Q: The target is an anti-sigma factor antagonist from a Leptospiraceae bacterium, possibly just one domain of it. Its site mixes greasy side chains with serines, glycines and charged groups. How can a binder cover the nonpolar surface without stranding the polar groups?

Target: MKDEDLDFTTEERARHKVVKLKGKLILHNVEQFRKEFFELLDQDAKAVLFDLEDLKFVDSSGIGLLIQLQRKMAAAGRDIVLMNLNDHVRQLFQVSGLDRVFKITTEDDLPE

Starting 63-residue minibinder: PNFEGMTPAEIKRKIEAIFIQALARVAQLIREAEKAGDKKSAERLERLHARVLDAFIEYMDNN

Folding the sequences together gives this model.
């Protein structure tokens, strides 16, 4: 990722691909992230876990991207799960009703 | 004037914010209908929320 405000890392697990976001997911970096995200995907059916612990901020474009990814992955039969939302991001999802659009979980509930 | 000084990217961000605001307003109406025990209105509003979400995704797919 060649952006000053966003970095991400990936970890392959037996049943999941974990994508950890760090920094801000915002208008000027959402298109680059989208492209790099789809370049990382393979043909397997693993669920994708977004670890948002270090995601400090998300704007309307970033939220829109996450919605778009969820719908595209669902059409391919893959789940997207969000975890470790901070209070600000969680409240934003709750106010907009998006907490019922995404699966949101904790590390204790993750399948291996 | 608001739009004459904006880049295409800034306009897109504003439109996306309008979609998020619309989702939030419908979500608030759902909560109000649920508090009132009006299950029919809540169900209709949940369908509206889903339609606004679909429109937002369609906008993003084309912009």
């Amino acid at each position: 990722m060649k952006d000053e405000d966003l970095d991400f890392t990936t970890e392959e697990r037996a049943r999941h691909k974990v994508v950890k976001l760090k920094g801000k997911l915002i208008l000027h970096n959402v298109e680059q992230f989208r492209k790099e995200f789809f370049e990382l995907l393979d043909q397997d059916a693993k669920a994708v876990l977004f670890d948002l612990e270090d995601l400090k901020f998300v704007d309307s474009s970033g939220i829109g991207l996450l919605i778009q990814l969820q719908r595209k992955m669902a059409a391919a039969g893959r789940d997207i799960v969000l975890m470790n939302l901070n209070d600000h991001v969680r409240q934003l999802f709750q106010v907009s009703g998006l907490d019922r659009v995404f699966k949101i979980t904790t590390e204790d509930d993750l399948p291996e | 004037p608001n739009f004459e000084g904006m880049t295409p990217a800034e306009i897109k961000r504003k439109i996306e914010a309008i979609f998020i605001q619309a989702l939030a307003r419908v979500a608030q109406l759902i909560r109000e209908a649920e508090k009132a025990g009006d299950k029919k209105s809540a169900e209709r509003l949940e369908r509206l929320h889903a339609r606004v979400l679909d429109a937002f995704i369609e906008y993003m797919d084309n912009n």

A: It begins by laying two helices across the site. All structures and outcomes here come from computation, not from laboratory measurement. Replacements are in the binder, and the residues they touch are the target's.

Q: R13 touches L27 and S60, A24 rests on V95 and S96, and H49 meets S96 and G97. What do R13->L, A24->I and H49->L do together?

A: Predicted affinity falls sharply, and no reliable pose emerges. Lost polar groups or crowding at position 24 could be responsible.

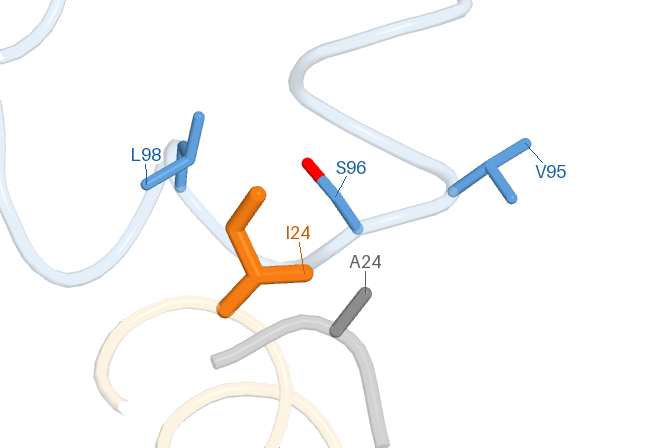
A24->I near target V95, S96 and L98, with the old side chain gray, the new orange and target residues blue. Only one of the repeated predictions is pictured each time, with dashes for its possible hydrogen bonds; a bond that most other predictions lack is treated as absent in the text.

Q: D61 hydrogen-bonds to Q68. What about D61->E?

A: The ranking hardly moves. The longer glutamate only grazes Q68, suggesting that the bond matters little.

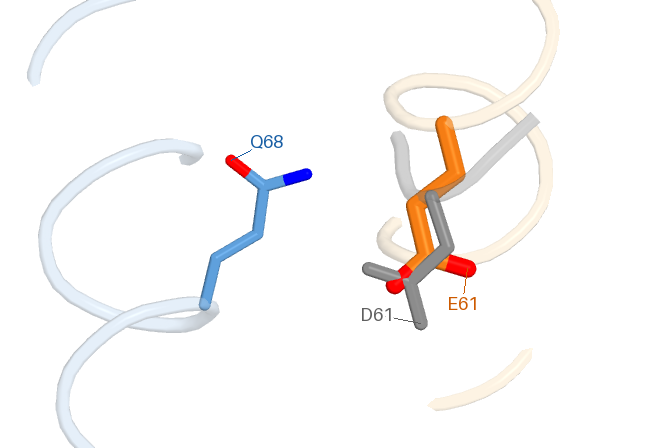
D61->E beside target Q68.

Q: E10 brushes L27, while L23 brushes S96 and L98. How do E10->R and L23->T fare?

A: They rank far worse, with no dependable pose. Such light contacts don't explain the loss.

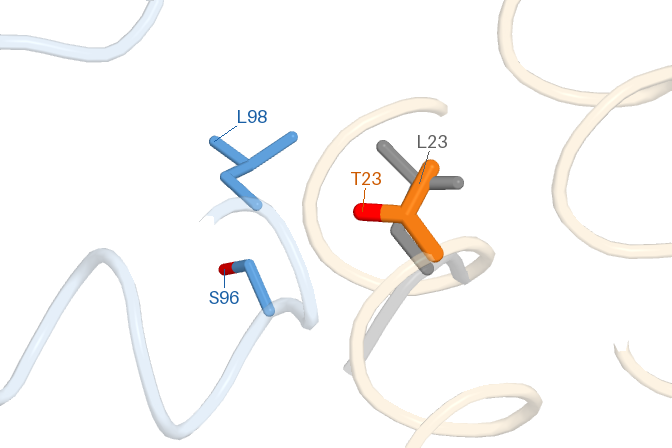
L23->T near target S96 and L98.

Q: K12 forms a salt bridge with target E31, binder R31 bonds to Q94's backbone, and M60 lies on G64 and Q68. What follows from K12->E, R31->M and M60->R?

A: Predicted affinity falls steeply, and the placement is uncertain. The charge reversal may repel target E31, though any of the three could be responsible.

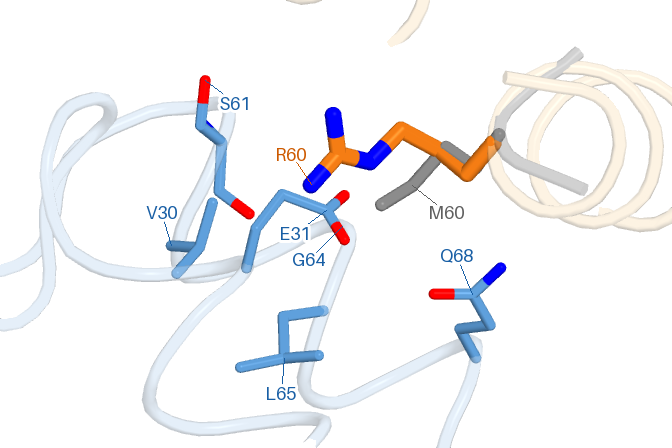
M60->R, laid onto the earlier design's pose, near target E31, G64 and Q68.

Q: E16 sits against S60 and S61, hydrogen-bonding to the latter. What if E16->I accompanies A24->P, over V95 and S96?

A: The variant ranks much worse and has no trustworthy pose. Isoleucine cannot make that bond, and proline probably distorts the first helix.

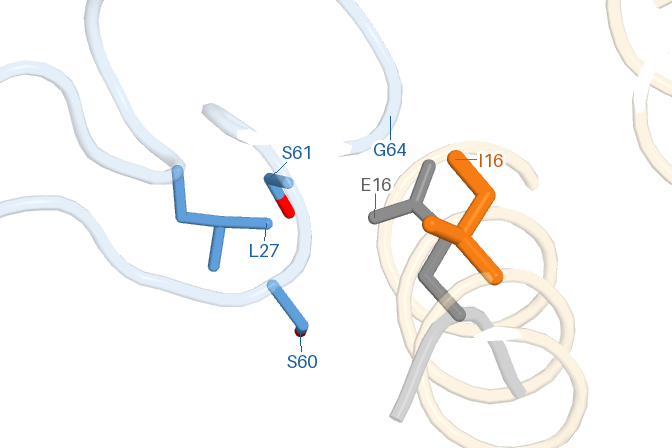
E16->I near target L27, S60, S61 and G64.

Q: A17 has a backbone hydrogen bond with S60. What about A17->M with K12->L and R31->E, at the partners of target E31 and Q94?

A: Predicted affinity falls a long way, leaving no clear pose. Two positive side chains disappear and a small one grows, and their effects can't be separated.

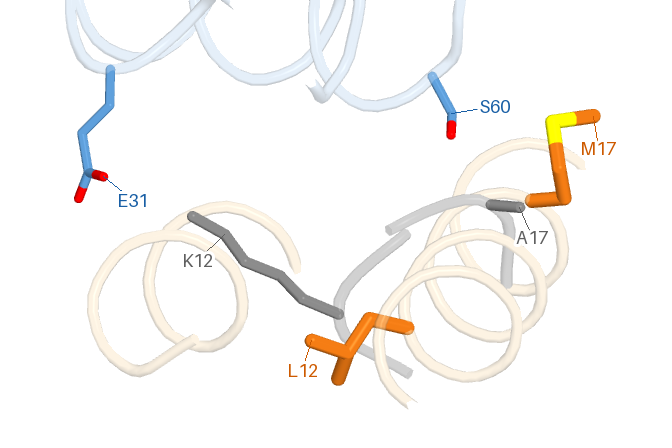
A17->M and K12->L near target E31 and S60.

Q: L53 packs against I67 and V101. How does L53->G do alongside L23->Y, near S96 and L98, and M60->L, over G64 and Q68?

A: It ranks far worse, with the binder's position unresolved. Glycine removes a packing side chain and may loosen the helix.

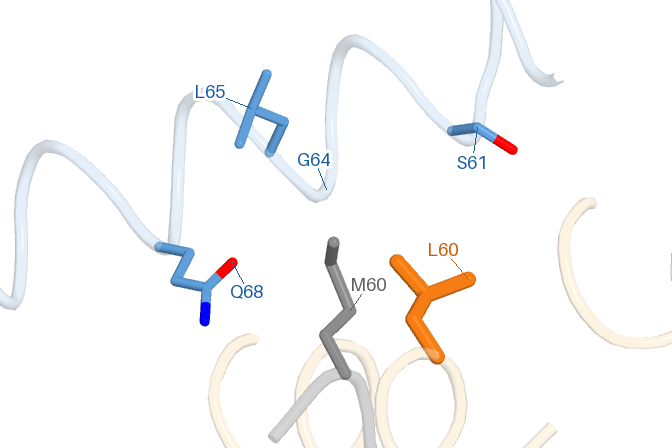
M60->L near target S61, G64, L65 and Q68.

Q: Suppose R13->N, beside L27 and S60, is paired with D61->E, beside Q68?

A: Predicted affinity rises, making this the working design. N13 keeps arginine's contacts and adds hydrogen bonds to D59, S60 and S61, while binder A9 settles against L27. Since D61->E alone was neutral, the likely cause is the short amide, which can both donate and accept bonds in this polar cluster.

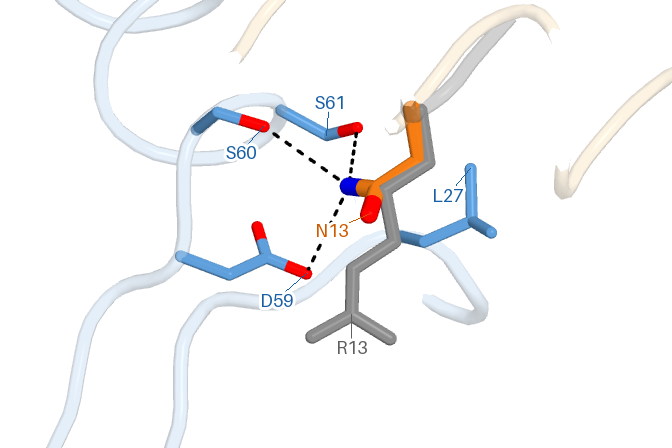
R13->N near target L27, D59, S60 and S61.

Q: L53 now touches I67, R71 and V101. What does L53->F do?

A: It ranks much worse. The ring trades R71 for L98, while on the other helix N13 loses its bond to D59, and A9 and E16 lose some packing. The ring may shift how the whole binder sits.

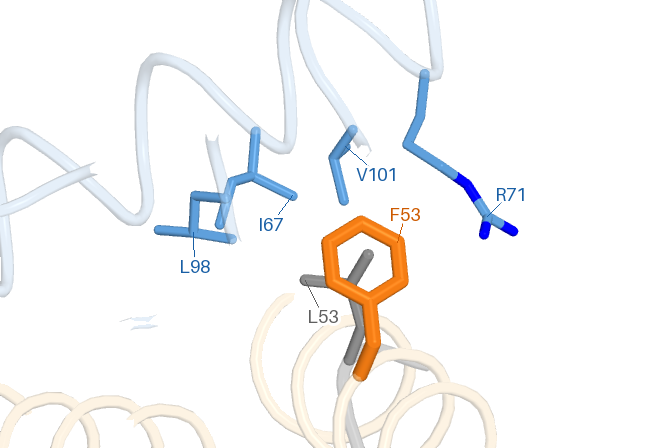
L53->F near target I67, R71, L98 and V101.

Q: I20 packs against S60 and I63. And I20->L?

A: Predicted affinity is essentially unchanged, so I20 stays. Leucine, similar in size and greasiness, covers the same residues, although the N13 bond to D59 and the A9 contact with L27 lapse.

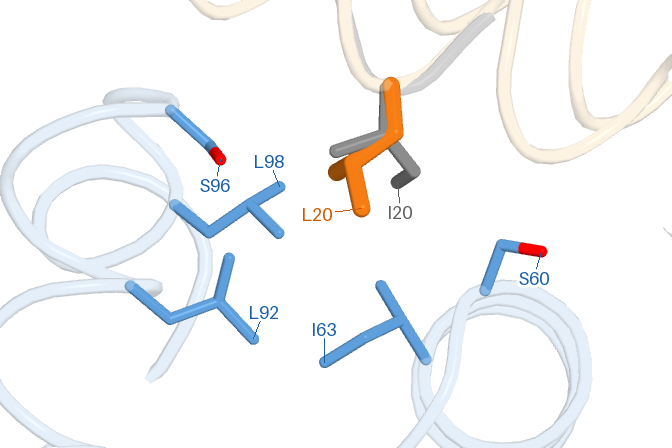
I20->L near target S60, I63, L92, S96 and L98.

Q: H49 bonds to the backbone of S96 and lies against G97. What comes of H49->W?

A: This ranks better and becomes the working design. Tryptophan retains both contacts and reaches L98 and V101. Its larger ring, still bearing an NH donor, plausibly covers enough nonpolar surface to outweigh losses elsewhere, including L53's contact with V101.

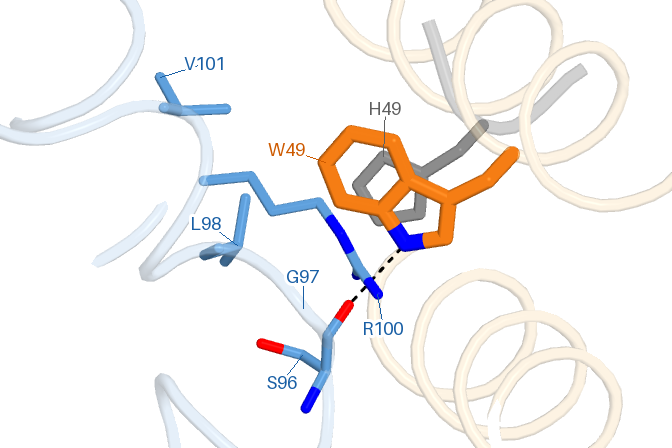
H49->W near target S96, G97, L98, R100 and V101.

Q: E10 skims L27, A24 rests on V95 and S96, and F56 packs against I67. What about E10->M, A24->E and F56->Y?

A: Predicted affinity falls. All three keep their partners, but I20 slips off S60. A carboxylate against V95 may be costly, though no replacement is isolated.

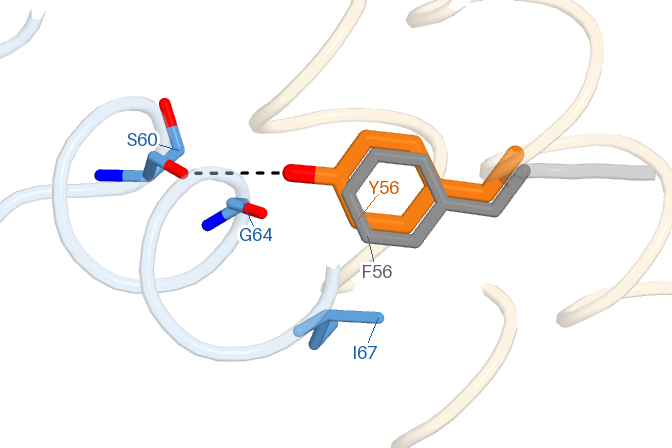
F56->Y near target S60, G64 and I67.

Q: A9 is just within reach of L27. How does A9->I fare with F56->K, at I67?

A: The pair ranks far worse and yields no convincing pose. Lysine is probably a poor substitute for a ring against nonpolar I67, but position 9 may contribute.

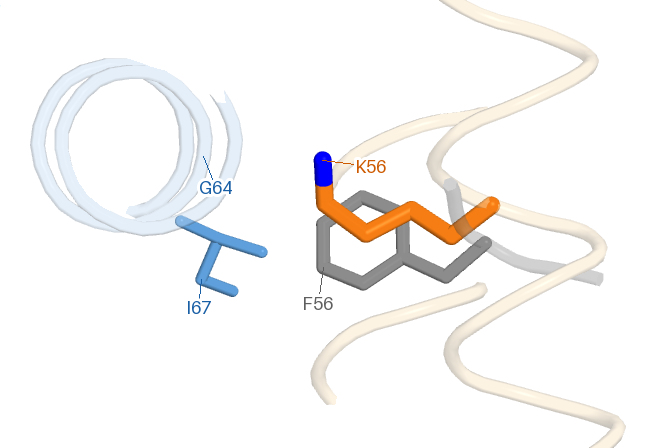
F56->K near target G64 and I67.

Q: N13 currently touches L27 and bonds to S60 and S61, while L23 skims S96 and L98. What do N13->L and L23->F give?

A: Predicted affinity falls heavily. F23 packs more fully, and L13 lies against L27 and D59, but only the backbone bond to S60 survives there. Leaving the serines without an amide partner is a plausible cost.

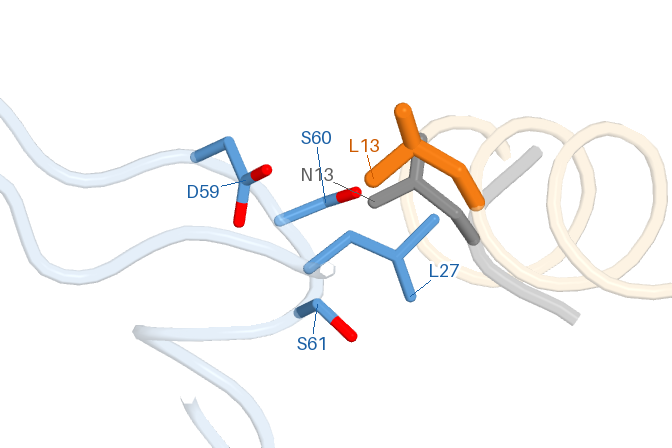
N13->L near target L27, D59, S60 and S61.

Q: E46 has no lasting contact with the target. What does E46->S change?

A: The ranking stays level, and the working design stands. Serine merely brushes R100, and a salt bridge between binder D54 and R71 brings no evident gain.

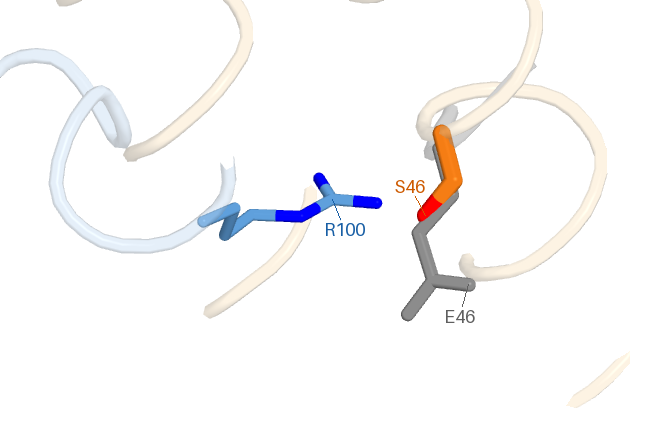
E46->S beside target R100.

Q: A27 sits lightly by V95, S96 and G97. What if A27->I joins N13->D, at the serines, and A24->N, at V95 and S96?

A: The variant ranks much worse. I27 packs on S96 and G97 and N24 bonds to S96's backbone, but W49 loses L98. D13 keeps the serine bonds yet brings a negative charge close to D59, so repulsion is one likely factor.

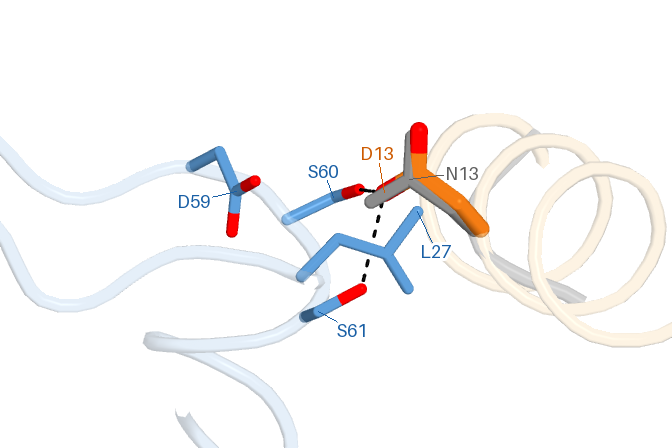
N13->D near target L27, D59, S60 and S61.

Q: L53 now packs only on I67, and M60 on G64, I67 and Q68. What about L53->Y and M60->I, with E46->S at that noncontacting position?

A: Predicted affinity rises, and all three enter the working design. Y53 spans I67, L98 and V101, I60 keeps methionine's partners, and S46 grazes R100. E46->S alone was neutral, which points to the other two, perhaps through fuller nonpolar packing. Phenylalanine reached the same three residues and fared badly, so the hydroxyl or the changed neighbours may matter.

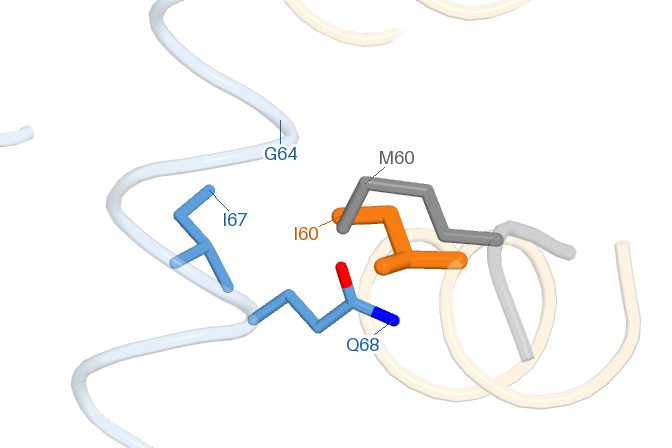
M60->I near target G64, I67 and Q68.

Q: I20 covers S60 and I63, A27 skims V95 through G97, and R31 bonds to Q94's backbone. How do I20->M, A27->G and R31->F fare?

A: They rank worse. M20 also reaches L98, but W49 loses it, and neither G27 nor F31 holds a contact. The missing Q94 bond or a more flexible helix could explain the decline.

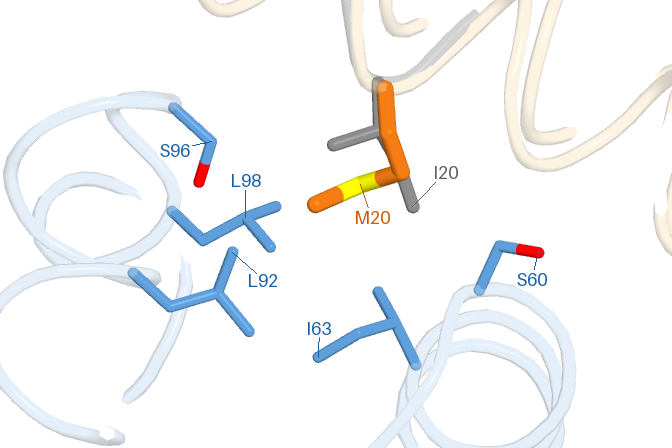
I20->M near target S60, I63, L92, S96 and L98.

Q: What about A27->L, near S96, with Y53->F, on I67, L98 and V101, and I60->A, on G64, I67 and Q68?

A: Predicted affinity falls sharply. L27 of the binder only grazes its neighbours, F53 keeps tyrosine's partners, and A60 retains just Q68, now with a backbone bond. W49 also loses L98. Thinner packing at position 60 may hurt, as may the missing hydroxyl.

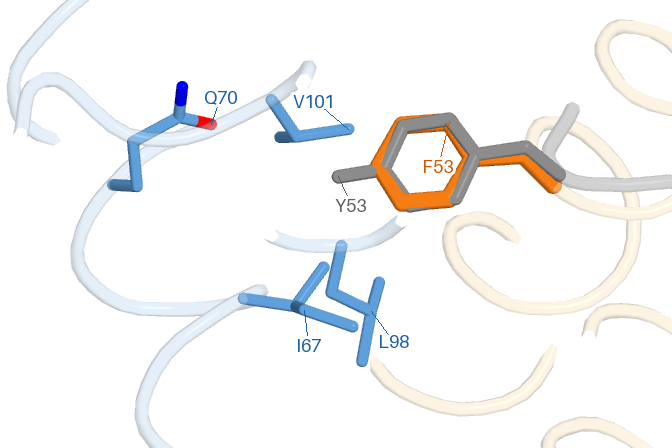
Y53->F near target I67, Q70, L98 and V101.

Q: Which design comes out best overall?

A: The one carrying R13->N, E46->S, H49->W, L53->Y, M60->I and D61->E. It ranks far better than the start, with a confidently modelled interface in which E61 forms a salt bridge with R71.

Final design: PNFEGMTPAEIKNKIEAIFIQALARVAQLIREAEKAGDKKSAERLSRLWARVYDAFIEYIENN

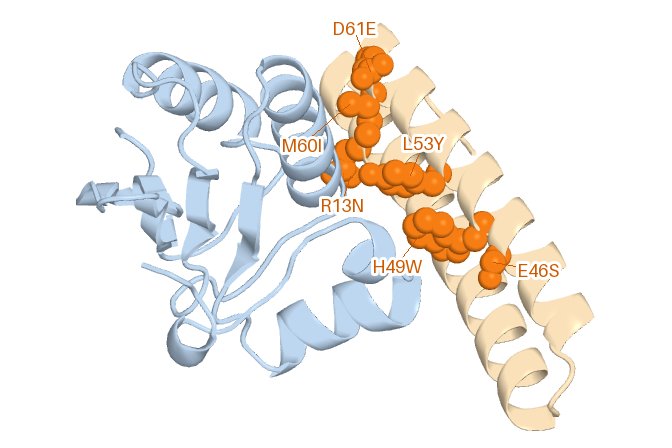
The final complex, with the target pale blue, the binder pale orange and side chains that differ from the start as orange spheres.

Q: What does this target want from a binder?

A: The predictions favor a small, neutral hydrogen-bonding side chain at binder position 13, facing target D59, S60 and S61. At 49 they favor tryptophan, which bonds to the backbone of target S96 while covering L98 and V101. Around target I67, the best combination is binder Y53, F56 and I60. Position 20 accepts isoleucine or leucine against target I63, and the best design retains binder A24 against V95 and R31 bonded to Q94. Positions 46 and 61 seem tolerant.

The predictions disfavor phenylalanine at 53, at least in the settings tried. They also argue against leucine or aspartate at 13, larger residues at 24, lysine at 56, and glycine or proline within the helices, though that evidence comes from combined replacements.